Antibody edits against a charged surface of an NTF2 family protein

This site on a nuclear transport factor 2 family protein from Actinomycetota posed a mixed chemical problem: a binder had to cover leucines and alanines on helices while accommodating acidic and basic side chains around them. All structures and changes in binding were predictions, with nothing measured.

Target: MSEQNVQLFQKAYDAFNRRDVEANLALMDDDVEGVPRVAAIESSYHGHEGTRRWWKDLLDAFPDMTAEVGEVRELGDVTVGAVHLRGRGAGSDIPSDQRVWQVCRWRHGKCIWWGIFDAQDEALKAVGLGE

Starting antibody Fv: VH: EVQLLQSGAELVRPGALVKLSCKASGFNLTIYQIHWVKQRPEQGLEWFGWILARVEFTIYDPKFQGKASITADTSSNTAYLQLSSLTSEDTAVYYCAGDNLKLHALDYWGQGTSVTVSS VL: DVLMTQTPLSLPVSLGDQASISCRSSQSLLHSNGNNYLEWYLQKPGQSPKLLIYKASNRASGVPDRFSGSGSGTDFTLKISRVEAEDLGVYYCFQSNSDPDTFGGGTKLEIK

Predicted complex (target, then binder):
């Protein structure tokens, strides 16, 4: 199997776990669109400015958030990765422990679209790979 | 203003190794994709590969894997192309080029470095 | 690998003529995001290549409006409405839709 986009998926989360936003932006298209389902203030985040705002929104809510990447499948120009998110709510100190599926569509080493879903079948349907 | 400034001409012997440089100025190498392109005398352009320097990720044309090694040094804002086991087929001009995030195309080109492999 | 085939290999013209250069790819260059990742470059003698057209039909900054690109999928065309002396050189199409990126073989635009 080609593992190019799987490696890039892992590198994006490695950057997140070390809080290196510039390394993450190096993997984001200038016109990337992101659609999170966790700790979001906006329904979607656009471009590098949007990516920085996504990081701020997420880390304001869960300052100690970490991500453990599980299985990542590459289907054409799309990766679907299982991710285990752990953190504590800011101010509340209530633990959050979630399994999510992130879909990334890649072009030429850059993510052009991503979505985070709480079910694998929803992730696959979002990119036309369901059923 | 964006510039890619390449190292000077090389005259080398067969079997040798050469390392060409491409220094970026006017932009941050960490967010651009740097490509390397070969042009033999009176022939067309051949793409070698690209690098994303910040994440140390490189893609090669399989034909040149083993011949070419693409690296970068973000502290000096410089990308490199190393060519090994040189033969007369490696006599060419080598260009670096930058992929613009907004255009998704190679809109910045270095001036080229001439490599001559003489027996 | 995506094979890029340019025709003609040589295109002799008189100044003021219309010129048309064809590029055909062995695979579709239409990405799932709706863009065709096909570029056109001009290389004048002794110079580095210069970007003319990106995403099949968009002119790069500073490129005169006599240049136009068209096409989708596997068939693409570069047109020059009235050739000027500064337009002479070798034109390359280039795909960046799938790795490895590939150039066409080139079309030399030259005086009749």
């Amino acid at each position: 199997m080609s593992e190019q986009n799987v490696q890039l998926f892992q590198k994006a989360y490695d950057a997140f776990n070390r809080r290196d936003v510039e390394a993450n932006l190096a993997l984001m298209d200038d016109d990337v669109e992101g659609v999170p389902r966790v700790a979001a203030i906006e329904s979607s985040y656009h471009g590098h400015e949007g990516t920085r705002r996504w990081w701020k929104d997420l880390l304001d809510a869960f300052p100690d958030m970490t991500a453990e990447v599980g299985e990542v499948r590459e289907l054409g120009d799309v990766t679907v990765g299982a991710v285990h998110l752990r953190g504590r709510g800011a101010g509340s100190d209530i633990p959050s422990d979630q399994r999510v599926w992130q879909v990334c569509r890649w072009r030429h080493g850059k993510c052009i679209w991503w979505g985070i879903f709480d079910a694998q079948d929803e992730a696959l349907k979002a990119v036309g790979l369901g059923e | 203003e964006v510039q890619l400034l390449q190292s000077g001409a090389e005259l080398v012997r067969p079997g040798a190794l050469v390392k060409l440089s491409c220094k970026a100025s006017g932009f941050n190498l960490t967010i651009y994709q740097i490509h390397w392109v070969k042009q033999r005398p009176e022939q067309g352009l051949e793409w070698f590969g690209w690098i994303l320097a910040r994440v140390e990720f490189t893609i090669y044309d399989p034909k040149f894997q083993g011949k070419a090694s693409i690296t970068a040094d973000t502290s000096s804002n410089t990308a490199y192309l190393q060519l090994s086991s040189l033969t007369s087929e490696d006599t060419a001009v080598y260009y670096c080029a930058g992929d613009n995030l907004k255009l998704h195309a190679l809109d910045y080109w270095g001036q080229g470095t001439s490599v001559t492999v003489s027996s | 690998d995506v094979l890029m085939t340019q025709t003609p290999l040589s295109l002799p013209v008189s100044l003021g003529d219309q010129a048309s250069i064809s590029c055909r790819s062995s695979q579709s260059l239409l990405h799932s995001n709706g863009n065709n990742y096909l570029e056109w470059y001009l290389q004048k003698p002794g110079q580095s290549p210069k970007l003319l057209i990106y995403k099949a039909s968009n002119r790069a900054s500073g490129v005169p409006d006599r240049f136009s690109g068209s096409g989708s999928g596997t068939d693409f065309t570069l047109k020059i409405s009235r050739v000027e002396a500064e337009d002479l050189g070798v034109y390359y199409c280039f795909q960046s839709n799938s790795d490895p990126d590939t150039f066409g073989g080139g079309t030399k635009l030259e005086i009749k």

HC and LC mark the binder's heavy and light chains, each numbered sequentially rather than by an antibody scheme. Residues without a chain label belong to the target. Each step edited the incumbent, the best design so far.

Step 1 paired HC Q33I with HC H104Y, and predicted binding was much weaker. HC Gln33 had hydrogen-bonded to the backbone and side chain of target loop residue His108, and HC His104 to Asp29. The variant had no reliable pose. Isoleucine cannot replace glutamine's hydrogen bonds, although either edit could have been responsible.

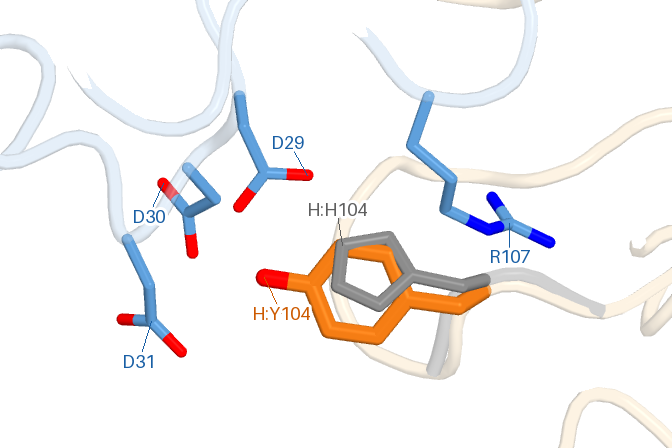
HC H104Y is overlaid on the incumbent's pose near Asp29, Asp30, Asp31 and Arg107, with the old side chain gray, the new orange and target residues blue. The close-ups each come from a single predicted structure, whose polar contacts are dashed; the text goes by what most predictions agree on, which may be fewer bonds.

Step 2 combined HC L52I, LC N97L and LC D101Y, and predicted affinity fell sharply. HC Leu52 had only grazed the target and LC Asn97 had lacked a steady contact, but LC Asp101 had hydrogen-bonded to His108. A bulky tyrosine may have disrupted that pairing, though no dependable structure emerged to show it.

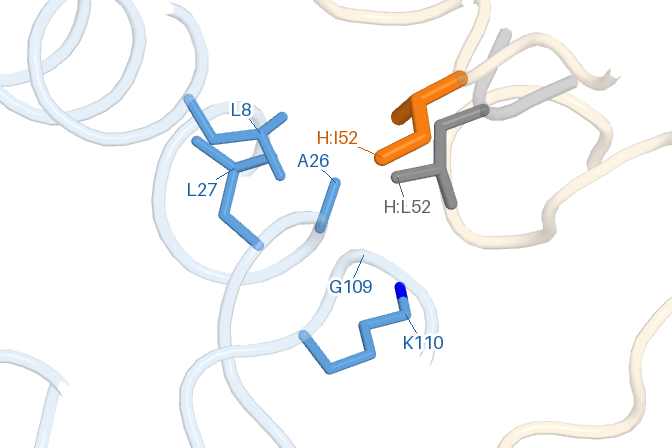
HC L52I is shown with target Leu8, Ala26, Leu27, Gly109 and Lys110.

In step 3, HC H35R, HC F57V and LC N33Y were computed to be highly unfavorable together. HC Phe57, in CDR-H2, had lain against helical Gln4, Gln7, Leu8 and Lys11, a stretch probably too long for valine to cover. The other edits added bulk near His108 and Ile112, and the uncertain pose left the cause open.

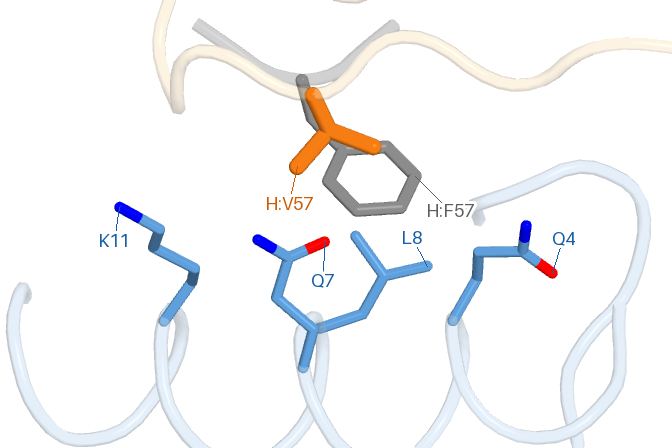
HC F57V is shown beside target Gln4, Gln7, Leu8 and Lys11.

Step 4, HC F57G with LC S96N, greatly reduced predicted binding. Glycine removed the ring from the helix, while asparagine may have disturbed the hydrogen bonds between LC Ser96 and Arg107. The variant could not be placed with confidence.

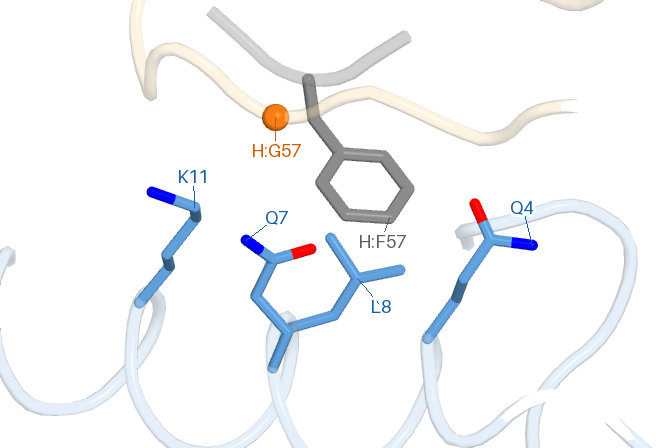
HC F57G appears with target Gln4, Gln7, Leu8 and Lys11.

With HC I31D and HC V55W in step 5, predicted affinity dropped steeply. HC Val55 had nestled against Lys11, Ala23 and Leu27, where tryptophan may not have fitted. HC Ile31 had bonded to Lys110 through its backbone, and without a trustworthy pose the effect of a charge there was unknown.

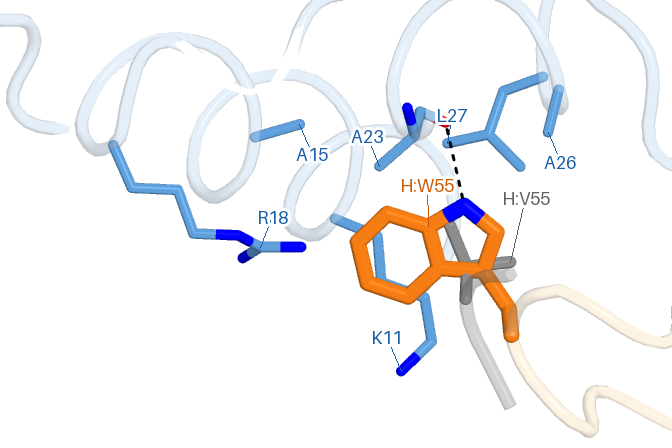
HC V55W is shown among target Lys11, Ala15, Arg18, Ala23, Ala26 and Leu27.

Step 6 introduced HC E56W, HC L101T and LC D99T, and predicted binding was far weaker. HC Leu101 had rested on Asp30, while the replaced acidic residues had merely brushed the target. These modest contacts did not explain why the complex became uncertain.

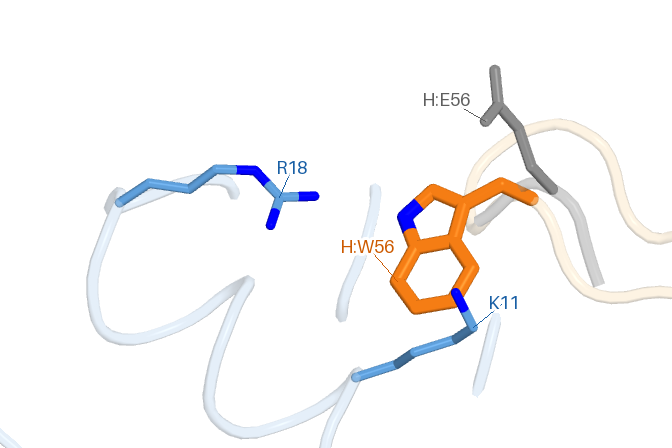
HC E56W is overlaid on the incumbent's pose near target Lys11 and Arg18.

Step 7 made HC D99L alone, which reduced predicted binding. This CDR-H3 aspartate had hydrogen-bonded to His108, whereas leucine found no steady partner. The side-chain bond from HC Gln33 to His108 also disappeared, as did the LC Ser32 bond to Asp77 and HC Leu101 packing against Asp30. The aspartate may therefore have helped position its neighbors. The starting design remained the incumbent.

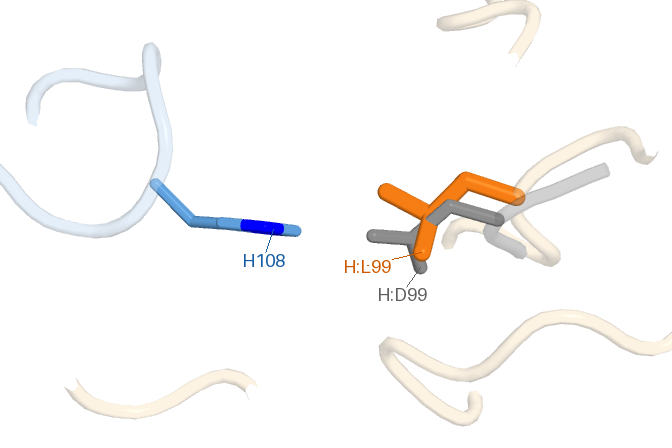
HC D99L is shown beside target His108.

Step 8 made LC S96T, and predicted affinity rose. Like serine, this CDR-L3 threonine hydrogen-bonded to Arg107 through backbone and side chain and leaned on His108. Those unchanged contacts did not explain the gain, though the added methyl group may have steadied the hydroxyl. This variant became the incumbent.

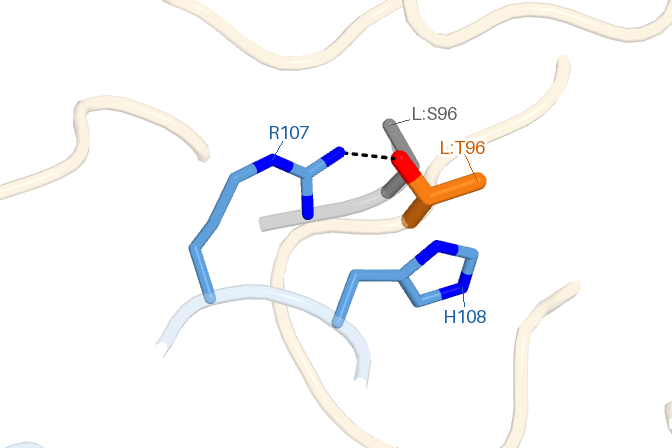
LC S96T appears with target Arg107 and His108.

LC D99I, in step 9, was computed to be strongly unfavorable. The aspartate had made only glancing contact with Met1, Gln4 and His108, yet its replacement left no reliable pose. A beta-branched hydrophobic residue may have suited the shape of CDR-L3 poorly.

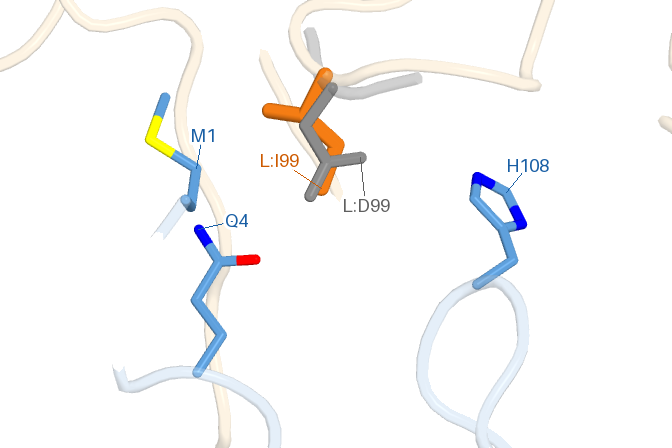
LC D99I is overlaid on the incumbent's pose near target Met1, Gln4 and His108.

Step 10 joined LC Y37K to LC D99Y, and predicted binding was greatly reduced. LC Tyr37 had lain against Arg107, so lysine could have brought like charges together. With the pose uncertain, its effect could not be separated from that of the new tyrosine.

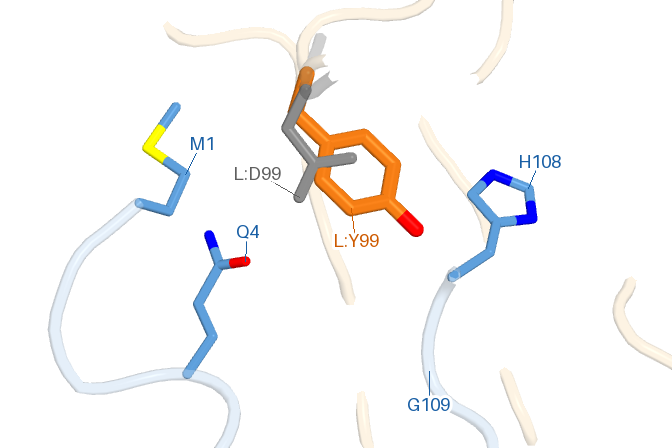
LC D99Y is overlaid on the incumbent's pose near target Met1, Gln4, His108 and Gly109.

In step 11, HC F57Y and LC D101N made predicted binding much weaker. The tyrosine kept the helix contacts and added a hydrogen bond to the Gln4 backbone. The asparagine still bonded to His108 but no longer packed against it. Elsewhere, HC Asp99 regained a His108 bond absent from the incumbent, while HC Ile31 lost its packing against Ala26 and HC Leu101 against Asp30. The new hydrogen bonds apparently did not make up for lost packing or charge.

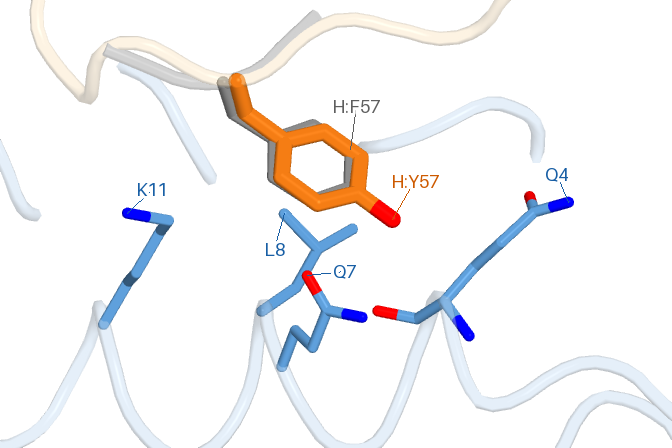
HC F57Y is shown with target Gln4, Gln7, Leu8 and Lys11.

Step 12 brought HC I31T, HC Q33P and LC T96S, and predicted affinity fell a long way. HC Ile31 had touched Leu25 and Ala26, proline removed the amide that held His108, and serine undid an earlier gain. Each may have contributed, and no convincing pose resulted.

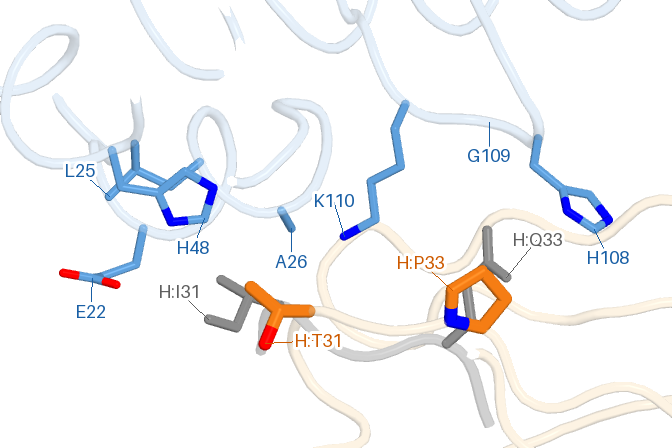
HC I31T and HC Q33P appear with target residues including Leu25, Ala26, His108 and Lys110.

Step 13 combined HC L101S, HC L103I and LC D99Y, and predicted binding improved. HC Ser101 replaced packing against Asp30 with a hydrogen bond, plausibly a better match for a carboxylate. LC Tyr99 settled against His108, which the aspartate had hardly reached, while HC position 103 still had no steady contact. No edit could be credited alone, but the tolerance of LC Tyr99 cast suspicion on LC Y37K in step 10. All three edits were carried forward.

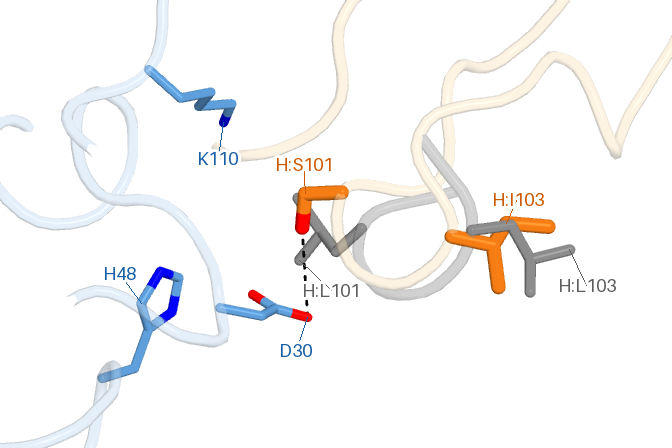
HC L101S and HC L103I are shown with target Asp30, His48 and Lys110.

With HC I31L and HC K102V in step 14, predicted binding was stronger. HC Leu31 rested on Glu22, giving up isoleucine's Ala26 contact and backbone bond to Lys110. HC Val102, like the lysine, only skimmed Asp30. HC Leu52 gained packing against Leu27 and LC Asn33 against Ile112, which may have outweighed the loss of the HC Ser101 bond to Asp30 and of contacts from HC Arg54 to Glu22 and HC Phe57 to Lys11. Both edits entered the incumbent.

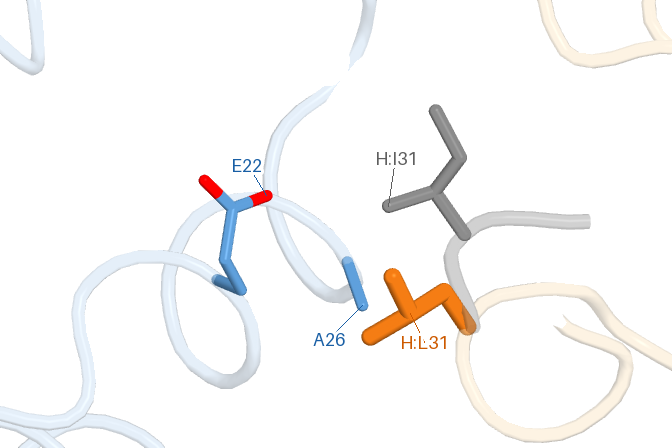
HC I31L appears beside target Glu22 and Ala26.

Step 15 paired HC Q33E with HC V102I and was computed to be very unfavorable. HC Val102 had been marginal to the interface, making HC Q33E the likelier cause: glutamate adds a charge and cannot donate a hydrogen bond to the His108 backbone. No reliable pose was available to confirm this.

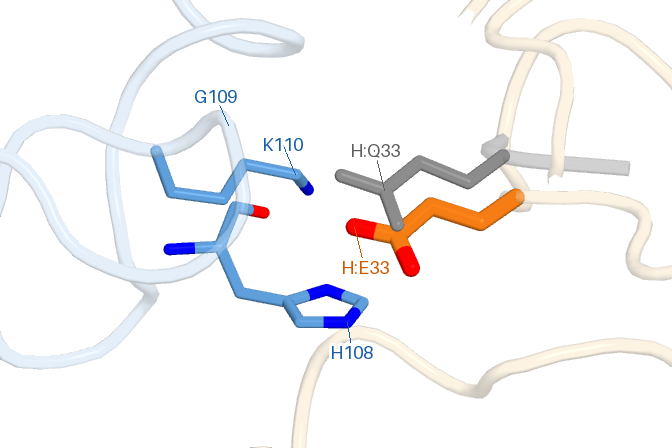
HC Q33E is shown with target His108, Gly109 and Lys110.

The best design came from step 14, with predicted binding much stronger than at the start. It carried HC I31L, L101S, K102V and L103I, together with LC S96T and D99Y.

Final design: VH: EVQLLQSGAELVRPGALVKLSCKASGFNLTLYQIHWVKQRPEQGLEWFGWILARVEFTIYDPKFQGKASITADTSSNTAYLQLSSLTSEDTAVYYCAGDNSVIHALDYWGQGTSVTVSS VL: DVLMTQTPLSLPVSLGDQASISCRSSQSLLHSNGNNYLEWYLQKPGQSPKLLIYKASNRASGVPDRFSGSGSGTDFTLKISRVEAEDLGVYYCFQTNSYPDTFGGGTKLEIK

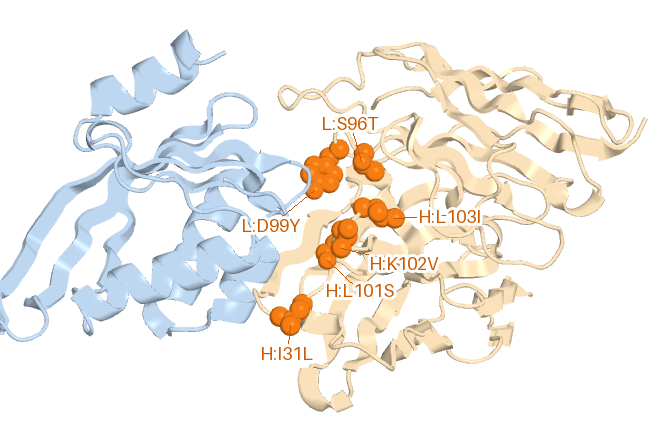
The final complex shows the target in pale blue, the binder in pale orange and side chains changed from the start as orange spheres.

The predictions favored a binder that surrounded Arg107 and His108. The histidine took hydrogen bonds from an amide at HC Gln33 and a carboxylate at LC Asp101, with aromatic packing from HC Trp50 and LC Tyr99. The arginine bonded to LC Thr96, the only individually isolated gain, and lay against LC His31 and LC Tyr37. On the helices, the favored design placed hydrophobic HC Leu31, Leu52, Val55, Phe57 and Ile59. Target acids met polar partners: Asp20 formed a salt bridge with HC Arg54, Asp29 bonded to HC His104, and Asp77 to LC His31 and LC Ser32.

The clearest things to avoid were leucine at HC 99 and isoleucine at LC 99, although tyrosine was accepted at the latter. With less certainty, because the edits came in groups, the predictions also disfavored replacing HC Gln33, HC Phe57 or LC Asp101, even with close relatives, enlarging HC Val55, or putting a positive charge beside Arg107.